# A nanobody against a Paenibacillus response regulatory domain

The nanobody covers a helical surface on a response regulatory domain-containing protein from Paenibacillus. Exposed leucines and a methionine make the middle of this surface greasy, with lysines along one edge and a glutamate at the other.

Target sequence: MISASKEILYIEDDELSMLTMRLIFKKKFPEFTLLEATTAKQGIEMAIKHRPFLIMLDILLPDIDGYESLQYLQRHPHTSGIPVWAVTACALSSDIRKGKEAGFERYITKPINMKNLIEWMKTHTMNAKV

Starting nanobody: QVQLVETGGGLVQPGGSLKLSCAASGSISDLDRVGWYRQAPGKQRELVATMTYDGPTYSEDSVKGRFTISRDNAKNTVYLQMNSLKPEDTAVYYCNAIDLDRGGLQYWGQGTQVTVSS

Predicted complex (target, then binder):
């Protein structure tokens, strides 16, 4: 039985980035619960336990490389079907190309454009129902 | 439409204090995020401190513990209390507000000069 998760996981150690995401979700997506993790290890554990609708992952975390984290999530039976968006300061064209090739569904560079994120969230939820 | 006007800037000695005020022409309780940015000569504008409509705040590391953002919804005013000022705090300080109900539209004040020098 597939449960419709209302949980979205954000794995991010930067305080301003987390505050910004909380604001957006509280104001524009109150139907979703934002799960917060500040390390990749914590985030992976939460993803396996909660099986969120979407994972947003900063590639630059203090413990585990974001590409290594993505590979783990893609291989784990509880999380392999969950889309993962990169949300990161790594904005060189080579970084973006590497992210797209690695399998991030979306690669979002910081600073986060709030208008774009809101639109991408709306499109994502609309496409998932189709 | 919201207009933001900053006051309270000026010349101050190192170690001194200033309190900046930002008066809004509309209700600040309808604004999703308010904040202060600064721009020193030859540098990009940078965030100093911000507050979301429900109270949580953030301050940049260089000012953490020295600067405090607050607001008074009844007066439609945002404040920046600046303590232990240093010469590197010299900049034009800008008030900012964001309205997510209008697609993340940002409002900016004209800025107020803060100069920290002996």
């Amino acid at each position: 039985m597939i449960s419709a998760s209302k949980e979205i996981l954000y794995i991010e150690d930067d305080e301003l980035s987390m505050l910004t995401m909380r604001l957006i979700f509280k104001k524009k997506f109150p139907e979703f619960t934002l799960l917060e993790a500040t390390t990749a290890k914590q985030g992976i554990e939460m993803a396996i336990k909660h099986r969120p609708f979407l994972i947003m992952l900063d590639i630059l975390l203090p413990d585990i490389d974001g590409y290594e984290s993505l590979q783990y999530l893609q291989r784990h039976p509880h999380t392999s079907g969950i889309p993962v968006w990169a949300v990161t300061a790594c904005a060189l064209s080579s970084d973006i190309r590497k992210g797209k090739e690695a399998g991030f569904e979306r690669y979002i560079t910081k600073p986060i454009n709030m208008k774009n994120l809101i639109e991408w969230m709306k499109t994502h939820t609309m496409n998932a129902k189709v | 439409q919201v207009q933001l006007v900053e006051t309270g800037g000026g010349l101050v000695q190192p170690g001194g204090s200033l309190k900046l005020s930002c008066a809004a022409s509309g209700s600040i309780s309808d604004l999703d995020r308010v904040g202060w940015y600064r721009q020193a000569p030859g540098k990009q504008r940078e965030l100093v401190a911000t507050m979301t409509y429900d109270g949580p705040t953030y301050s940049e590391d260089s000012v953490k513990g020295r600067f405090t953002i607050s607001r008074d919804n009844a007066k439609n005013t945002v404040y920046l209390q600046m303590n232990s000022l240093k010469p590197e705090d010299t900049a034009v300080y800008y008030c900012n507000a964001i309205d997510l109900d209008r697609g993340g539209l940002q409002y900016w004040g004209q800025g107020t000069q803060v100069t920290v020098s002996s």

Residues are numbered sequentially along each chain, not by an antibody scheme. Every structure and effect described here is computed, not measured.

At the start, the nanobody's CDR2 lies across the target's E15, L16, L19, L23 and K26. CDR1 meets the target's T20, L23 and K27, while CDR3 reaches its L23, K27, K28 and M114. Each mutant carries one substitution in the nanobody and is compared with the running best, initially this starting design.

## CDR3 and CDR2 over the hydrophobic patch

L100Y, in CDR3, is predicted to weaken binding. The leucine rests against the target's L23, K27 and M114, and its backbone hydrogen-bonds to K28. With tyrosine, no reliable bound arrangement emerges, perhaps because a rigid ring fits poorly among these side chains.

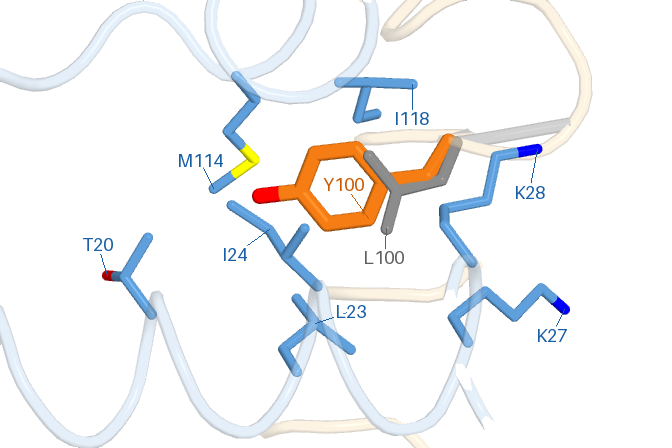
L100Y laid onto the earlier pose near the target's L23, K27, K28 and M114, with the old side chain gray, the new one orange and target residues blue. These views use one predicted model apiece and draw its polar contacts as dashes; the text follows the consensus of the predictions, so the two can differ.

T50V, in CDR2, is a predicted gain. Threonine only grazes the target's L16, whereas valine brushes both L16 and L19. Exchanging a hydroxyl for a methyl keeps the shape and probably suits these leucines better, although the contacts remain light. This mutant becomes the running best.

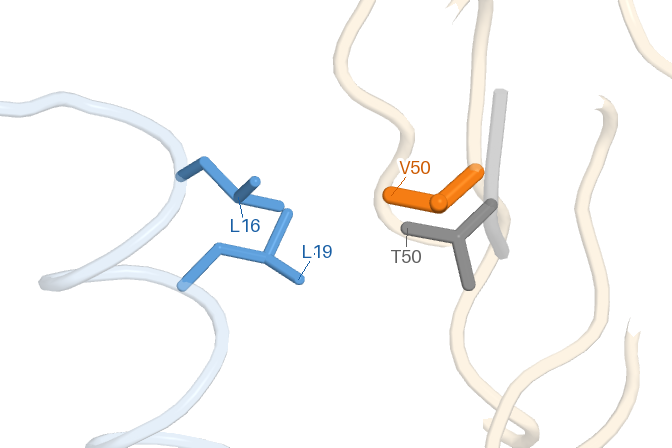
T50V beside the target's L16 and L19.

## CDR1 and CDR3 around the target's L23 and K27

R33E, in CDR1, is expected to hurt badly. In the running best, the arginine lies against the target's L23. Glutamate is shorter and may bring its charge too near that leucine, but the mutant's pose is too uncertain to show this.

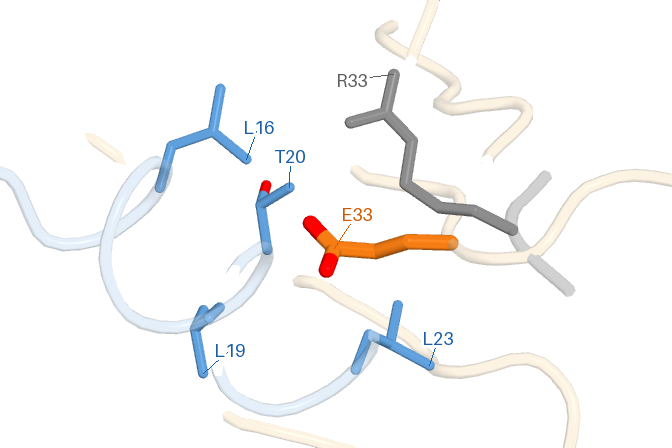
R33E near the target's L16, L19, T20 and L23.

L100Y, now combined with V50, is a large predicted loss. The leucine in this background contacts the target's L23, I24, K27 and M114. Tyrosine again leaves the complex without a dependable pose.

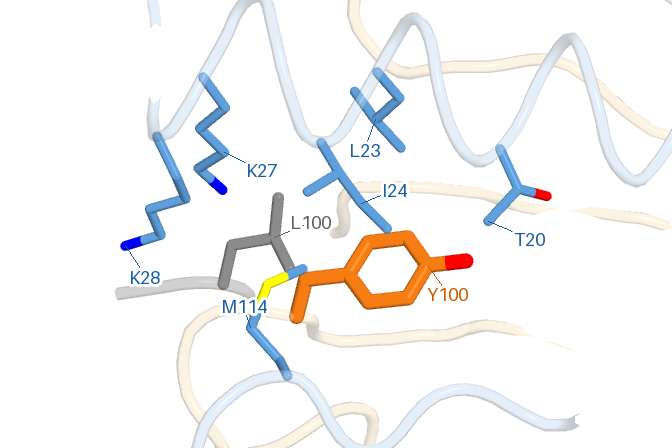
L100Y in the V50 background, near the target's L23, I24, K27 and M114.

With D32G in CDR1, the nanobody is expected to be a much weaker binder. The aspartate leans on the target's L23 and K27 and forms a salt bridge with that lysine. Glycine has no side chain to do either job, and the binding mode becomes uncertain.

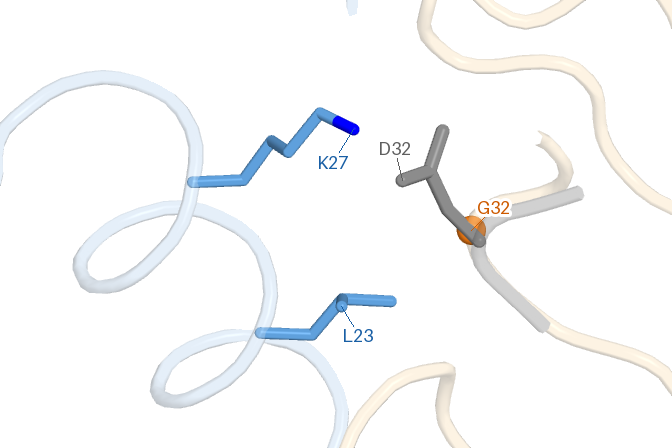
D32G laid onto the earlier pose beside the target's L23 and K27.

L100F is predicted to weaken binding sharply. The leucine's place among the target's L23, I24, K27 and M114 has no credible counterpart in the mutant's model. Since phenylalanine lacks tyrosine's hydroxyl, the aromatic ring itself is the likely difficulty.

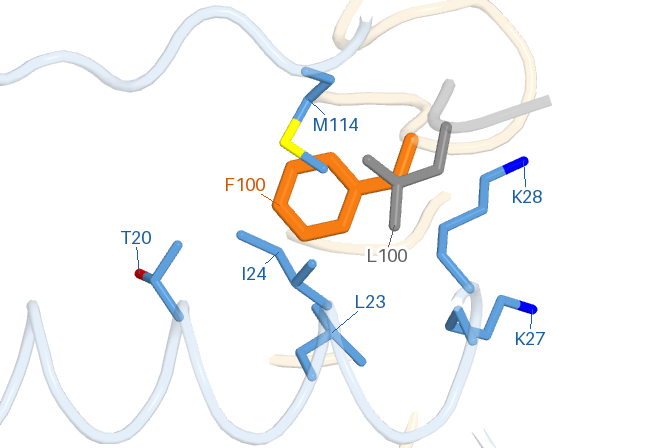
L100F near the target's L23, I24, K27 and M114.

D32L brings a large predicted loss. Leucine could in principle lie against the target's L23, but it cannot replace the salt bridge to K27, and no trustworthy pose results. Taken with the glycine mutant, this suggests that position 32 needs its negative charge.

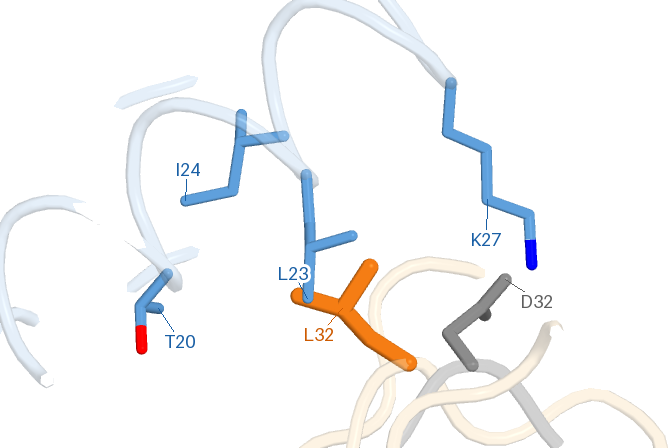
D32L near the target's T20, L23, I24 and K27.

## The edges of the site and the loops between them

G103L, in CDR3, leaves predicted binding about the same. Glycine skims the target's M114 and K115, and leucine settles against K115. Packing on a flexible lysine at the rim may be worth little, so the running best keeps its glycine.

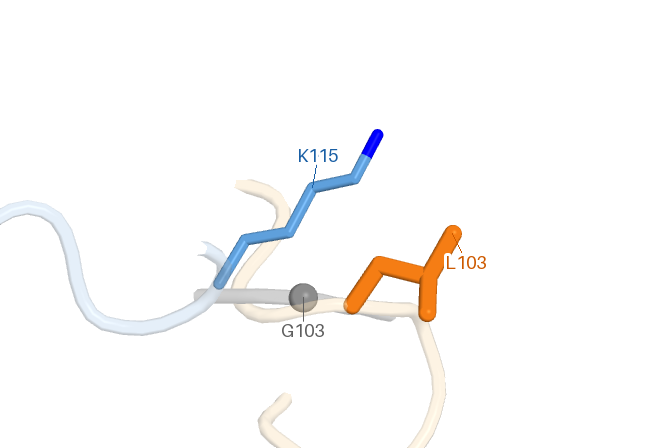
G103L beside the target's K115.

T52I, in CDR2, is expected to hurt considerably. Threonine sits on the target's L19 and L23, which would seem to welcome a greasier neighbour, yet the mutant cannot be placed with confidence. Isoleucine may be awkward here because it adds bulk to a side chain that branches next to the backbone.

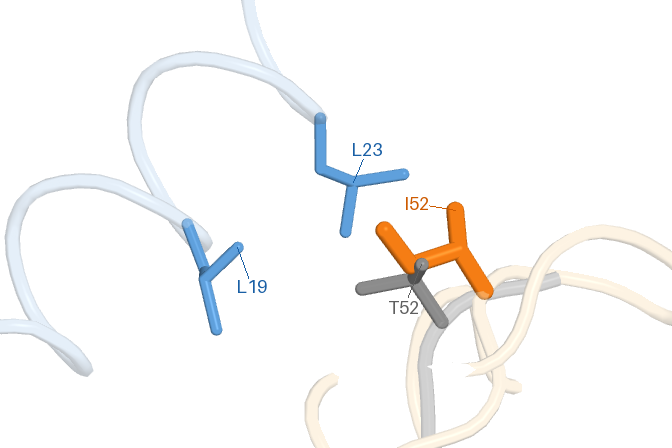
T52I beside the target's L19 and L23.

D101E, in CDR3, is predicted to weaken binding greatly. The aspartate forms salt bridges with the target's K27 and K28. Glutamate keeps the charge but gives no convincing pose, suggesting that its extra methylene misplaces the carboxylate.

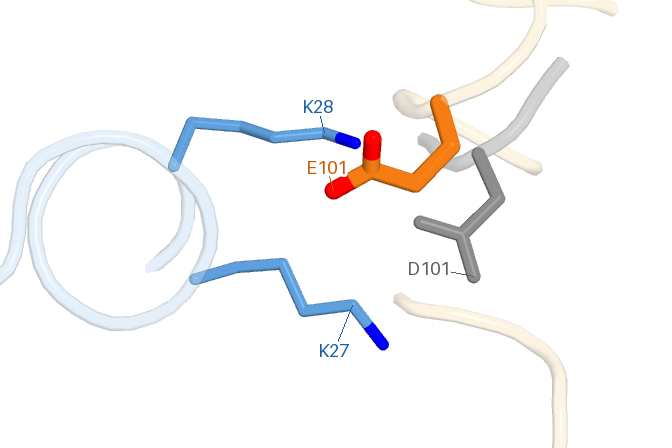
D101E laid onto the earlier pose beside the target's K27 and K28.

L100Q is expected to make a far weaker binder. Glutamine is close to leucine in size, but would put a polar amide among the target's L23, I24 and M114. That is a plausible cost, though the mutant's own contacts cannot be read reliably.

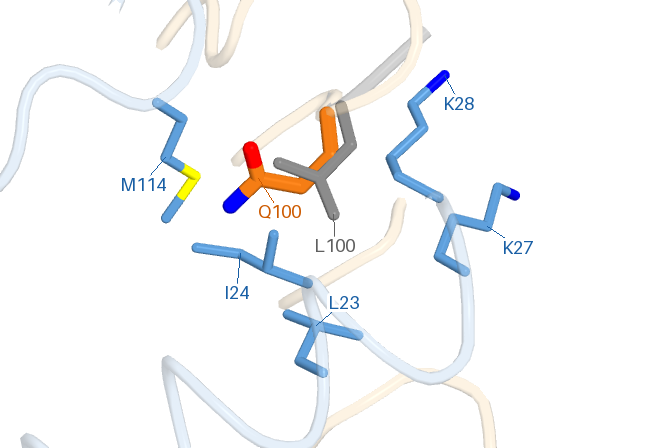
L100Q laid onto the earlier pose near the target's L23, I24, K27 and M114.

For L100I, predicted binding is essentially unchanged. Isoleucine keeps the contacts with the target's L23, K27 and M114, and trades I24 for K28. An aliphatic side chain of the same size apparently serves equally well, and the running best retains leucine.

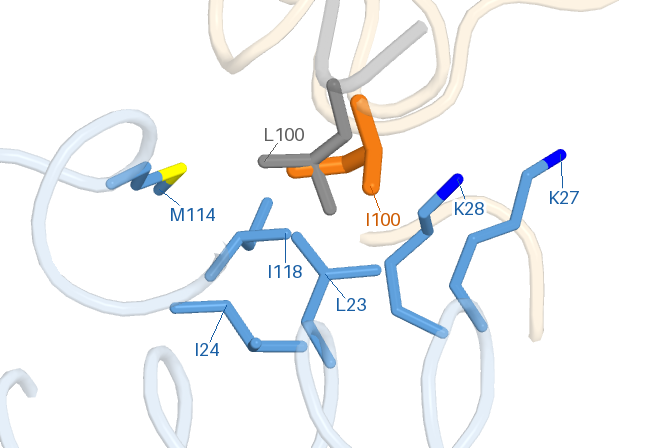
L100I among the target's L23, I24, K27, K28 and M114.

L100G is a steep predicted loss. It removes the side chain that spans the target's L23, I24, K27 and M114, and the pose becomes doubtful. Together, the mutants at this position suggest a space that needs filling with something nonpolar and leucine-sized.

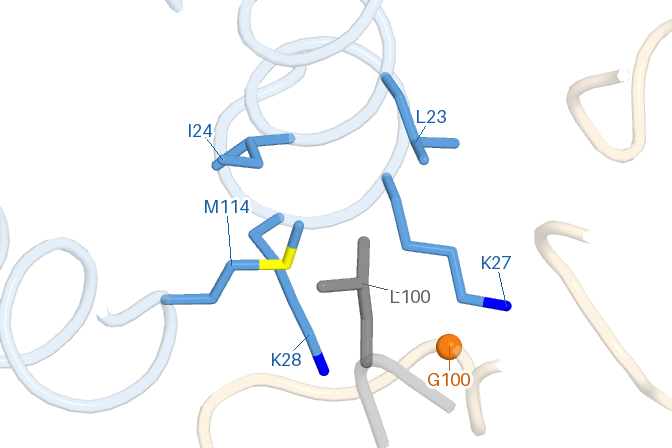
L100G laid onto the earlier pose near the target's L23, I24, K27 and M114.

## CDR2 along the target's E15 to K26

Y58R makes no clear difference to predicted binding. Like tyrosine, arginine lies on the target's E15 and L16, and it adds contact with L19 and a salt bridge to E15. Elsewhere, the nanobody's Y37 meets the target's P111, and its Q44 hydrogen-bonds to the backbone of the target's A89.

However, the nanobody's D61 comes close to the like-charged E15. Its T52, D54 and L100 also lose packing on the target's L19, K26 and M114, respectively. The gains and losses seem to cancel, and tyrosine stays.

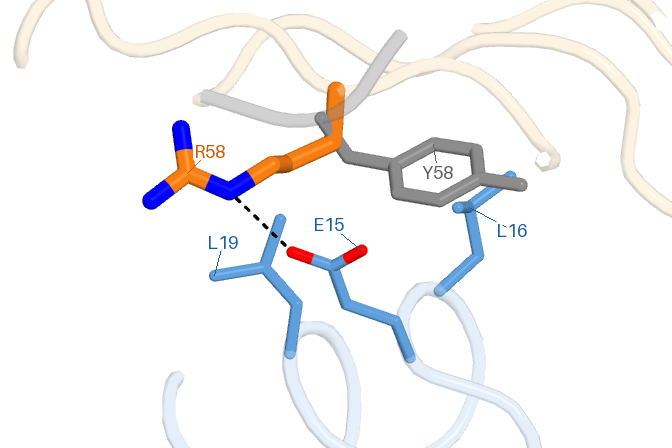
Y58R beside the target's E15, L16 and L19.

T57A is expected to hurt severely. The threonine makes only glancing contact with the target's L19, yet with alanine the bound arrangement is uncertain. The contacts do not explain so large an effect.

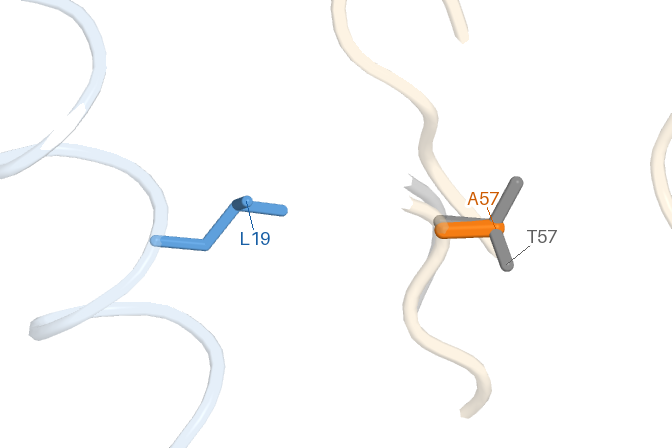
T57A near the target's L19.

T52F is predicted to strengthen binding. Threonine covers the target's L19 and L23, and phenylalanine extends that coverage to L16 and T20. Given the isoleucine result, shape probably matters as well as hydrophobicity: a flat ring can spread along the helix.

The gain comes despite lost contacts elsewhere. The nanobody's L47 leaves the target's L16, its D54 stops packing on the target's K26, and its K64 loses a salt bridge to the target's E15. F52 joins V50 in the running best.

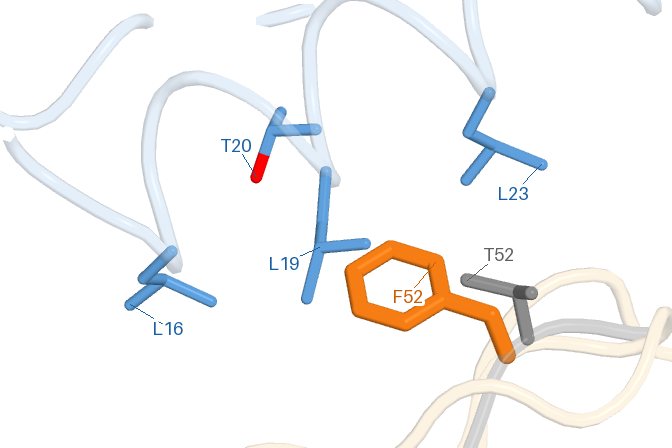
T52F against the target's L16, L19, T20 and L23.

D54Y is expected to help a great deal. Aspartate offers just a salt bridge to the target's K26. Tyrosine gives this up but rests against R22, L23 and K26 and hydrogen-bonds to the backbone of L19. The nanobody's D101 also regains salt bridges to the target's K27 and K28, which are absent from the preceding model.

A ring can pack on the carbon chains of arginine and lysine while its hydroxyl finds a polar partner, and this probably outweighs an exposed ion pair. The substitution is carried forward.

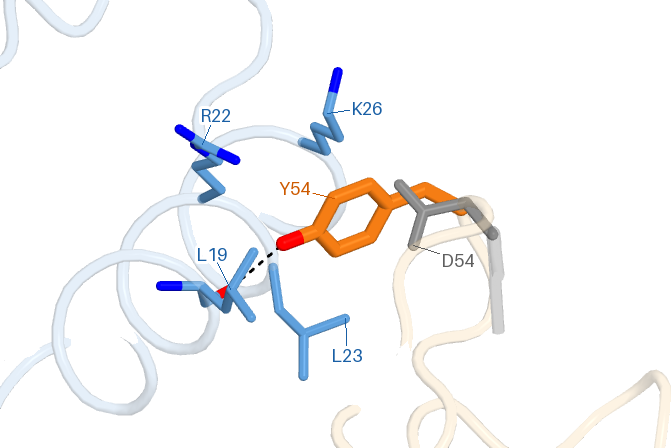
D54Y against the target's L19, R22, L23 and K26.

With Y53K, a much weaker binder is expected. Tyrosine lies on the target's L23, whereas lysine loses that contact and brings a positive charge close to the target's K27. The nanobody's neighbouring Y54 also loses its hydrogen bond to the target's L19 and its packing on R22. Repulsion and disturbed packing probably both contribute, and Y53 is retained.

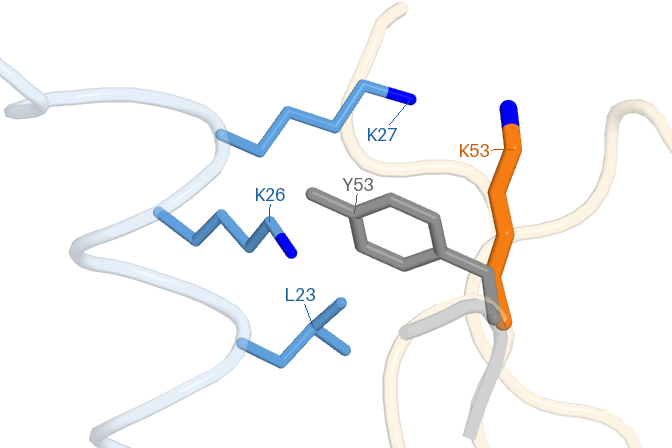
Y53K near the target's L23, K26 and K27.

## The whole interface

The best design overall carries T50V, T52F and D54Y, all in CDR2. It is predicted to bind much more strongly than the starting nanobody, and its interface is modelled with confidence.

Final nanobody: QVQLVETGGGLVQPGGSLKLSCAASGSISDLDRVGWYRQAPGKQRELVAVMFYYGPTYSEDSVKGRFTISRDNAKNTVYLQMNSLKPEDTAVYYCNAIDLDRGGLQYWGQGTQVTVSS

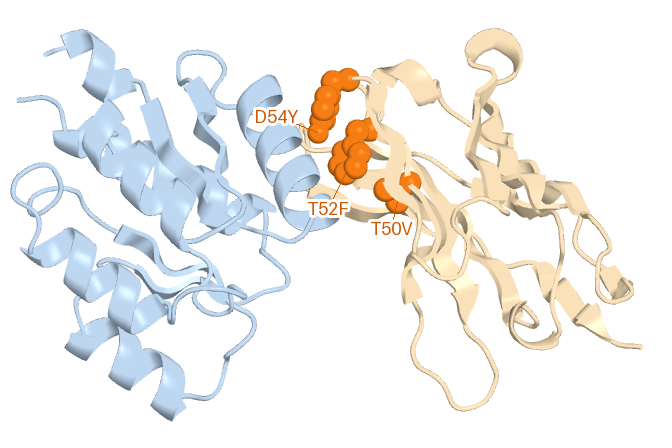
The final complex, with the target pale blue, the nanobody pale orange and the side chains that differ from the start shown as orange spheres.

The predictions favor broad aromatic coverage of the target's L16, L19 and L23. On the nanobody, that means phenylalanine at 52, tyrosine at 53, and a tyrosine at 54 that also reaches the target's R22, K26 and L19 backbone. Valine is preferred to threonine at 50, and the nanobody's L47, P56 and Y58 complete the cover.

Toward the target's K27 and K28, the predictions favor aspartates at nanobody positions 32 and 101. Position 100 calls for leucine or isoleucine, linking the target's L23 to M114, which the nanobody's I98 also touches. The nanobody's R33 and T57 are best kept, although neither is a prominent contact in the final model. Arginine at 58 and leucine at 103 are tolerated without predicted benefit.

The predictions argue against aromatic, polar or absent side chains at 100, isoleucine at 52, removing the acid at 32, lengthening the one at 101, and placing a positive charge at 53, next to the target's lysines.